# Mutations at a nanobody interface with photosystem reaction center subunit H

The starting design was a nanobody (VHH) lying across a helix and neighbouring strands of photosystem reaction center subunit H, or possibly one domain of it, from an unclassified Bradyrhizobium. All structures and binding outcomes were computed rather than measured.

Target sequence: MVAVKSRAFCILREFEQAQAELIGKAVALSDGKAGTVERLHLDEFHGLRIELGGHEGRWPVSTIKFAQT

Starting design: DVQLVESGGGSVQAGGSLRLSCAASGKNVRLYIAGWFRQAPGKEREGVAAGDFRTGTTYYADSVKGRFTVSLDNAENTVYLQMNSLKPEDTALYYCAAVIEFDDPSGDYYSQHYWGQGTQVTVSS

Numbering is sequential along each chain and follows no antibody scheme. Binder residues Ile33, Phe37, Ala50, Tyr59, Val99, His113 and Trp115 covered the target helix, whose face included Ala8, Phe9, Ile11, Leu12 and Phe15. CDR3 residues Asp108 to Ser111 met the strands, while Tyr32 of CDR1 and Arg54 of CDR2 reached the target loop at Glu44.

## The CDR loops across the helix and strands

The I33M mutant was predicted to bind more weakly than the starting design. Ile33 of CDR1 had rested against target Ala8, Ile11 and Leu12, but the mutant could not be placed with confidence. Methionine is also hydrophobic, so the compact, branched shape of isoleucine may have mattered.

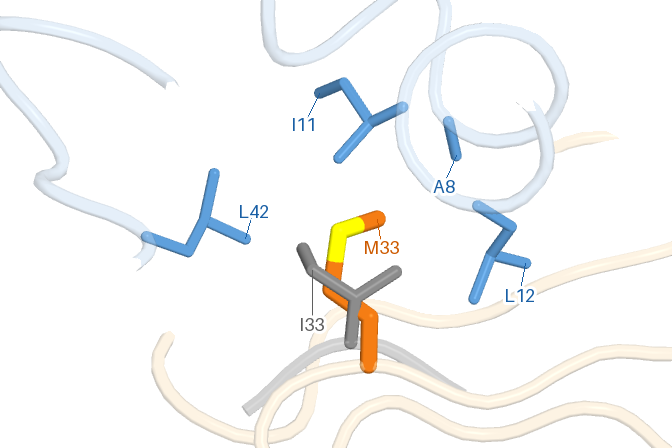
I33M, with the old side chain in gray, the new one in orange and target Ala8, Ile11, Leu12 and Leu42 in blue. These views use one predicted model apiece and draw its polar contacts as dashes; the text goes by what most predictions agree on, which may be fewer bonds.

Y32T/R54I/S111R was expected to be a much weaker binder. It removed the side chains through which Tyr32 hydrogen-bonded to the target Glu44 backbone and Arg54 paired with that residue's charge. It also put a long arginine beside target Phe15. No reliable pose emerged, and the three effects could not be separated.

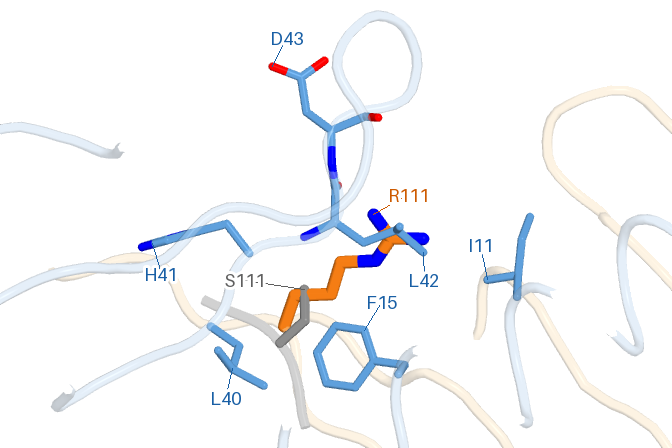
S111R overlaid on the earlier pose, near target Phe15, Leu40, His41 and Leu42.

A34L/Y59T/Y110L was predicted to bind far more weakly. The two tyrosines had lain against target Ala8 and Arg39, respectively, while Ala34 had only grazed target Leu12. Lost aromatic surface or crowding near the helix could have contributed, although the new contacts remained uncertain.

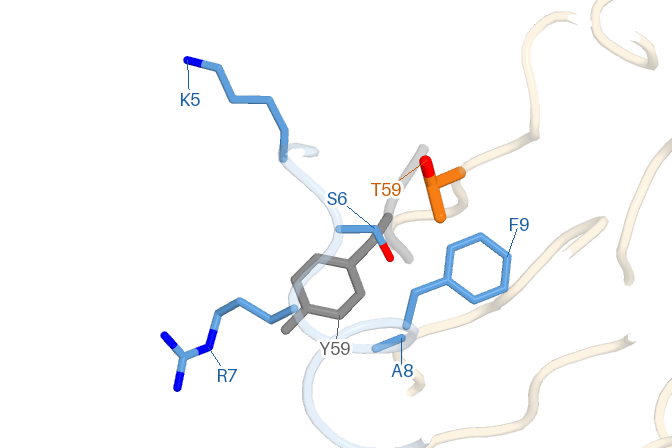
Y59T beside target Ser6, Ala8 and Phe9.

Y59L alone was expected to make a much weaker binder. Tyr59 of CDR2 had covered target Ala8, and the leucine mutant had no dependable placement. A flat ring may suit this end of the helix better than a shorter aliphatic side chain.

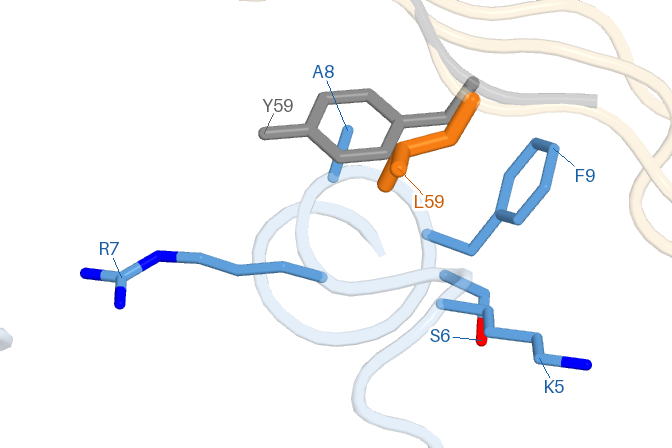
Y59L superimposed on the earlier pose, with target Ser6, Ala8 and Phe9.

With H113Y, the nanobody was predicted to bind more weakly. His113 of CDR3 had nestled among target Leu12, Phe15 and Glu16 and hydrogen-bonded to the Leu12 backbone. Tyrosine's longer, hydroxyl-tipped side chain may have fitted poorly, but there was no trustworthy pose to confirm this.

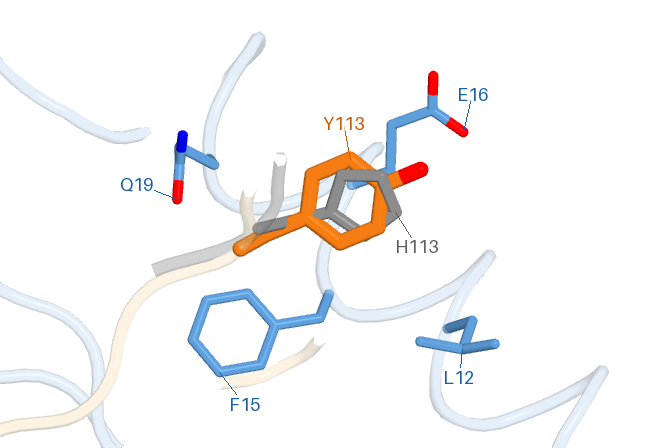
H113Y among target Leu12, Phe15, Glu16 and Gln19.

The A34P/R54S/D108S mutant was expected to be a far weaker binder. Arg54 and Asp108 had formed salt bridges with target Glu44 and Arg58, which uncharged serines cannot reproduce. Proline might also have distorted the binder backbone near target Leu12. The complex was too uncertain to distinguish these explanations.

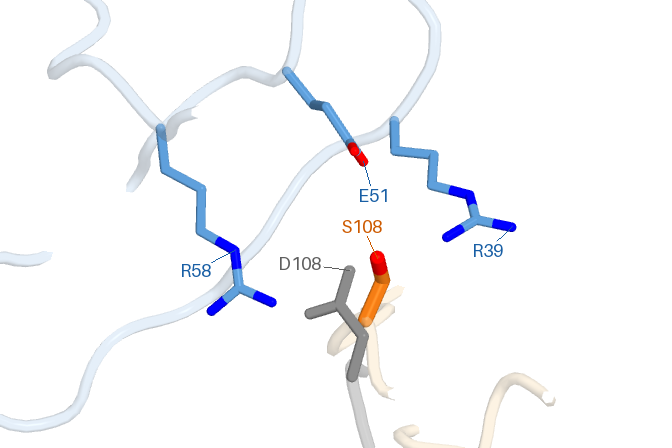
D108S laid onto the earlier pose, with target Arg39, Glu51 and Arg58.

G35Y was predicted to bind much more weakly. Gly35 of CDR1 had made only glancing contact with target Leu12, and the mutant found no well-defined position. There was probably too little room for a ring where there had been no side chain.

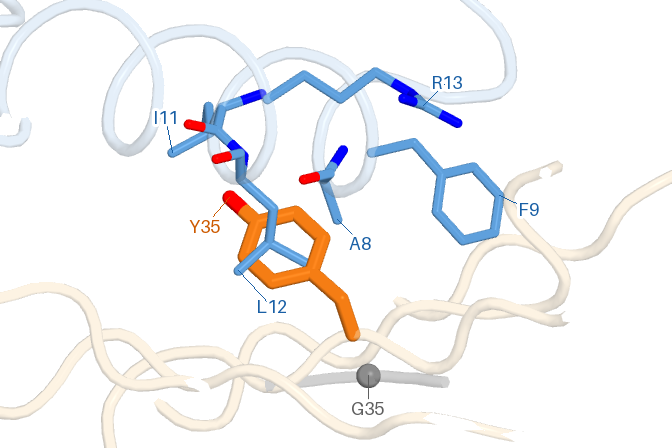
G35Y overlaid on the earlier pose, facing target Phe9, Ile11 and Leu12.

G35R/Y59F/Y110S/S111N was expected to be a much weaker binder. It again enlarged Gly35, while altering the residues that met target Ala8, Arg39 and Phe15. With no reliable complex, it could not show whether Y59F, which removed only a hydroxyl, would be tolerated alone.

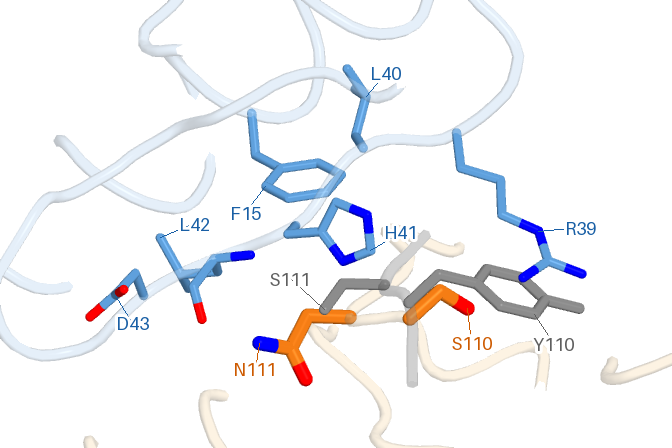
Y110S/S111N superimposed on the earlier pose, with target Phe15, Arg39, Leu40 and His41.

Y32E/I33E/A50V/Y109R was predicted to bind far more weakly. Tyr32 and Ile33 had covered hydrophobic target residues, Ala50 had touched target Phe9, and Tyr109 had leaned on target Arg58. The new arrangement was unresolved, but burying carboxylates and bringing two arginines together were both plausible costs.

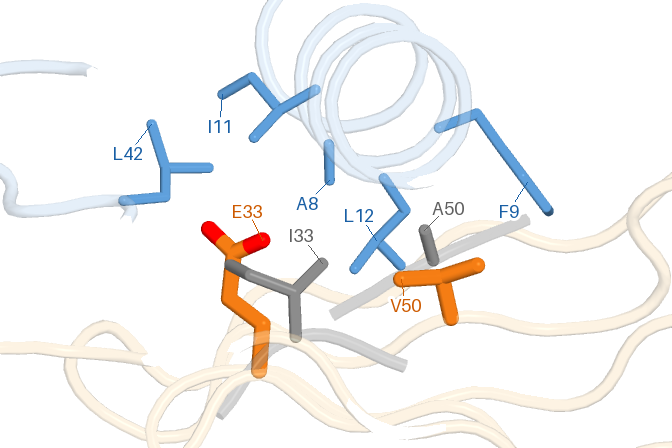
I33E/A50V near target Ala8, Phe9, Ile11 and Leu12.

The single mutation S111V was expected to yield a much weaker binder. Ser111 had touched target Phe15 and formed a backbone-to-backbone hydrogen bond with target Leu40. The mutant could not be positioned reliably. Valine branches immediately next to the backbone, which may have hindered this close approach to the strand.

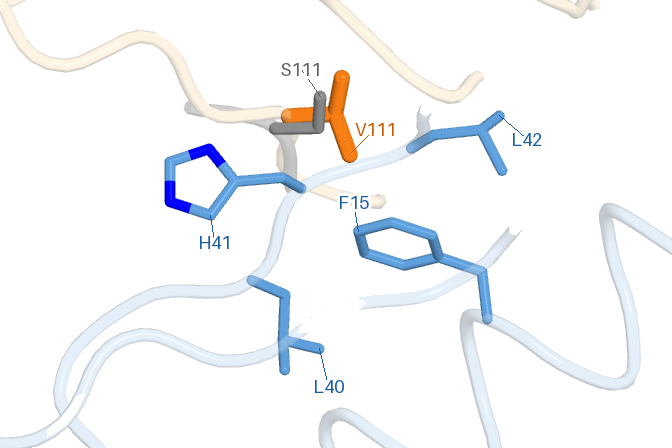
S111V laid onto the earlier pose, with target Phe15, Leu40, His41 and Leu42.

Y32F/I33F/A34M/A97W was predicted to bind far more weakly. It removed the Tyr32 hydroxyl and enlarged three binder residues that bordered target Leu12. Overpacking was a reasonable inference, though no credible pose was available. The starting design remained the running best.

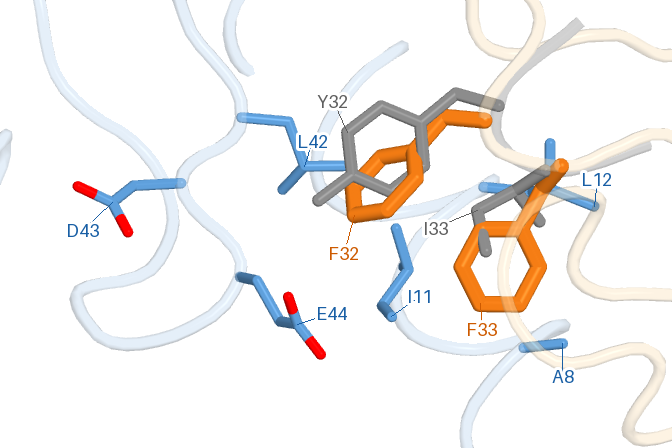
Y32F/I33F overlaid on the earlier pose, with target Ile11, Leu12, Leu42 and Glu44.

## CDR3 around target Phe15

V99I was predicted to bind more tightly and became the running best. Val99 had packed against target Phe15 alone, whereas Ile99 also reached Ile11, Leu12 and Leu42. The extra carbon apparently filled hydrophobic space between helix and strand, outweighing the loss of the hydrogen bond from binder His113 to the target Leu12 backbone.

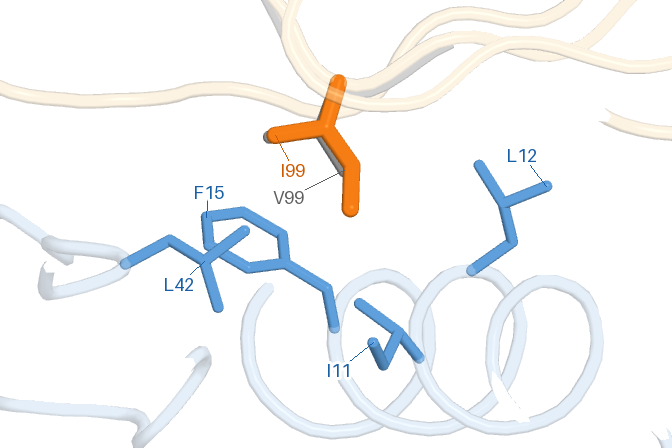
V99I among target Ile11, Leu12, Phe15 and Leu42.

On that background, I99W was expected to be a far weaker binder. Isoleucine's packing between helix and strand gave way to an uncertain placement. Together, the three residues tried here suggested a pocket that valine underfilled and tryptophan overfilled. Ile99 was retained.

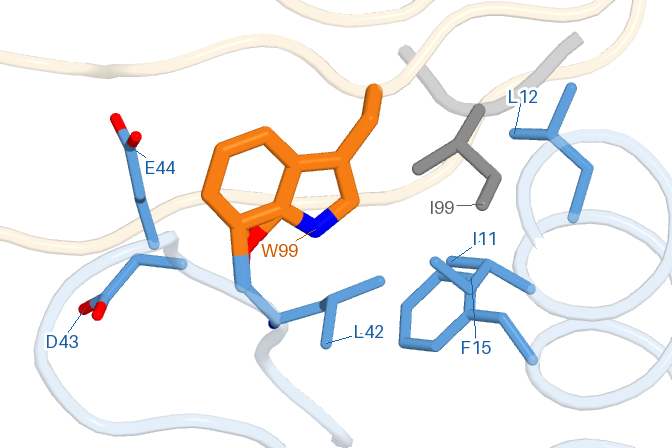
I99W beside target Ile11, Leu12, Phe15 and Leu42.

P105S/Q112R/H113F was expected to be a stronger binder, and all three mutations were carried forward. Neither proline nor serine at 105 contacted the target consistently. Arg112 brushed target Phe15 and Gln19, as glutamine had, and also Ile23. Phe113 preserved histidine's packing against target Leu12, Phe15 and Glu16 and its backbone hydrogen bond to Gln19.

These similar contacts did not explain the gain. With histidine's bond to Leu12 already gone, a nonpolar ring lacking tyrosine's hydroxyl may have suited the site, but H113F was never tested alone.

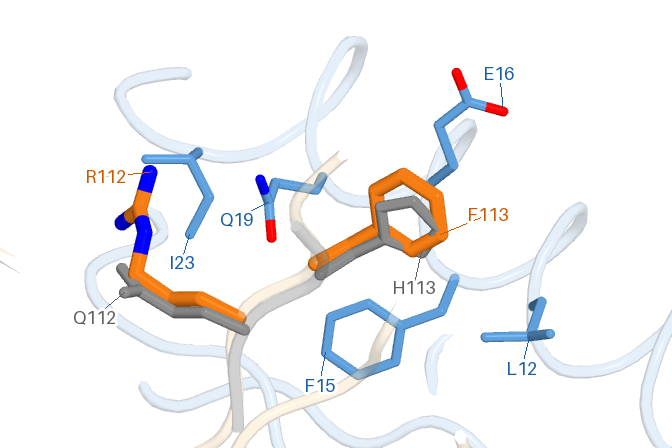
Q112R/H113F with target Leu12, Phe15, Glu16, Gln19 and Ile23.

Y110F/S111R/R112H was predicted to bind more weakly than the running best and was not kept. Binder position 110 moved from target Arg39 to Arg58, position 111 switched its backbone partner from Leu40 to Leu42, and position 112 left the helix for Arg39 and His41. This suggested that CDR3 had slipped along the strand.

Binder Tyr32 gained a hydrogen bond to target His46, and Tyr59 reached target Phe9. However, Ile99 lost target Ile11, a salt bridge between binder Asp104 and target Arg39 disappeared, and the Tyr109 backbone no longer bonded to target His41.

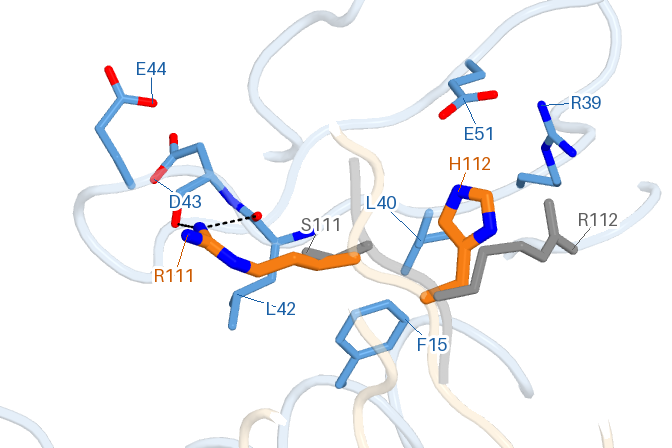
S111R/R112H with the old binder laid onto the new pose, near target Phe15, Arg39, Leu40 and Leu42.

## CDR1 and CDR3 near target His41 and Leu42

The Y32I mutant was predicted to bind more tightly and became the running best. By this stage Tyr32 rested on target Leu42 without its original hydrogen bond to Glu44. Ile32 only skimmed Leu42, but binder Ile33 now packed against it, Asp52 hydrogen-bonded to target His46, and Arg54 bonded to the target Asp43 backbone. The benefit seemed indirect, with the smaller side chain perhaps letting its neighbours settle closer.

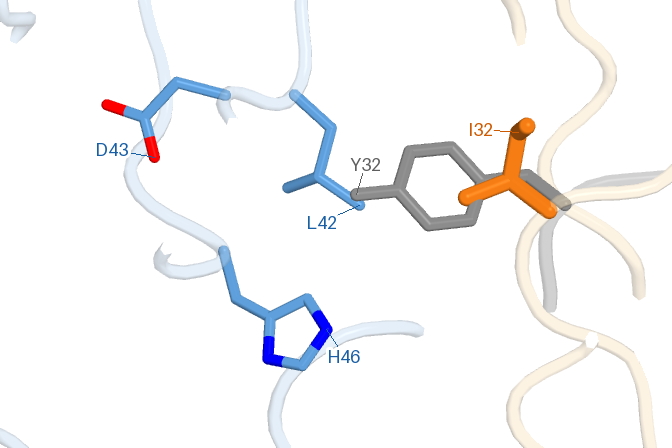
Y32I near target Leu42, Asp43 and His46.

L31F/F102I/Y109S/S111D was expected to be a stronger binder and was adopted. Positions 31 and 102 had no persistent target contact before or after. Tyr109 had packed against and hydrogen-bonded to target His41 and Arg58, which Ser109 scarcely reached. Asp111 kept serine's contacts with target Phe15 and Leu40, adding packing against His41 and a hydrogen bond to the Leu42 backbone.

Elsewhere, binder Tyr59 shifted from target Ala8 to Phe9, while Phe37 and Arg112 lost packing against target Arg13 and Gln19, respectively. Firmer attachment to the strand may have offset the losses, although no mutation could be credited individually.

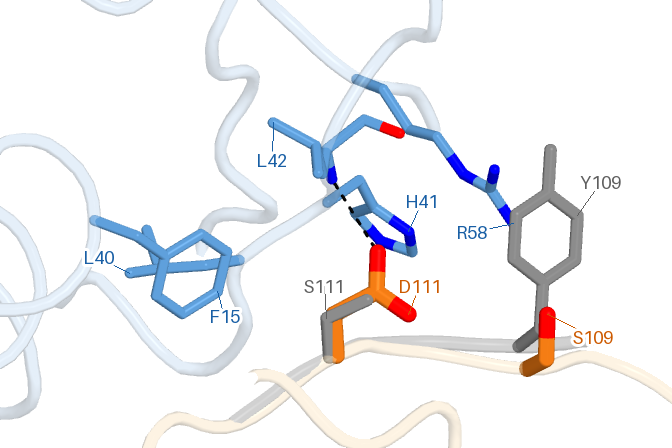
Y109S/S111D with target Phe15, Leu40, His41, Leu42 and Arg58.

## The interface as a whole

The overall best design carried L31F/Y32I/V99I/F102I/P105S/Y109S/S111D/Q112R/H113F. It was predicted to bind far more tightly than the starting design, with a confidently modelled interface.

Final design: DVQLVESGGGSVQAGGSLRLSCAASGKNVRFIIAGWFRQAPGKEREGVAAGDFRTGTTYYADSVKGRFTVSLDNAENTVYLQMNSLKPEDTALYYCAAIIEIDDSSGDSYDRFYWGQGTQVTVSS

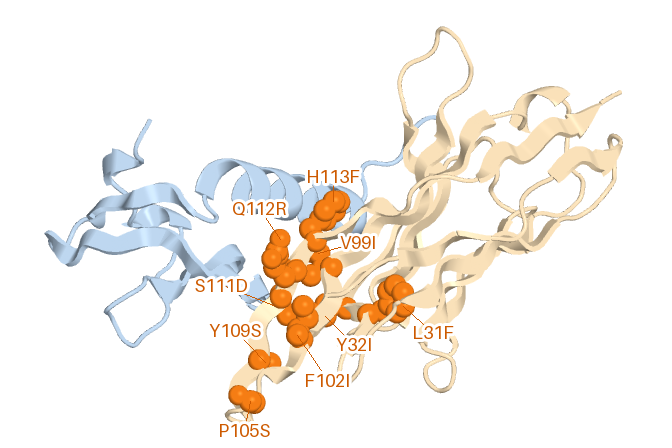
The final complex, with the target in pale blue, the binder in pale orange and side chains that differ from the start as orange spheres.

Over the target helix, the predictions favor closely fitted hydrophobic side chains: isoleucine at binder positions 33 and 99 against Ile11 and Leu12, tyrosine at 59 beside Phe9 and, less certainly, phenylalanine at 113 beside Phe15. Binder Phe37, Ala50 and Trp115 completed this surface, though none was varied alone. At position 32, isoleucine was preferred to tyrosine.

Along the strands, they favor a short polar residue at 111 that keeps its backbone paired with target Leu40. The best design also held Tyr110 against target Arg39, matched Asp104 and Asp108 to target Arg39 and Arg58, and bonded Arg54 to the target Leu42 backbone.

The predictions argue against bulky rings at 35 and 99, methionine at 33, leucine at 59, valine at 111 and tyrosine at 113. Combined mutants also cautioned, less directly, against placing charge on the hydrophobic face, crowding target Leu12 or removing salt bridges.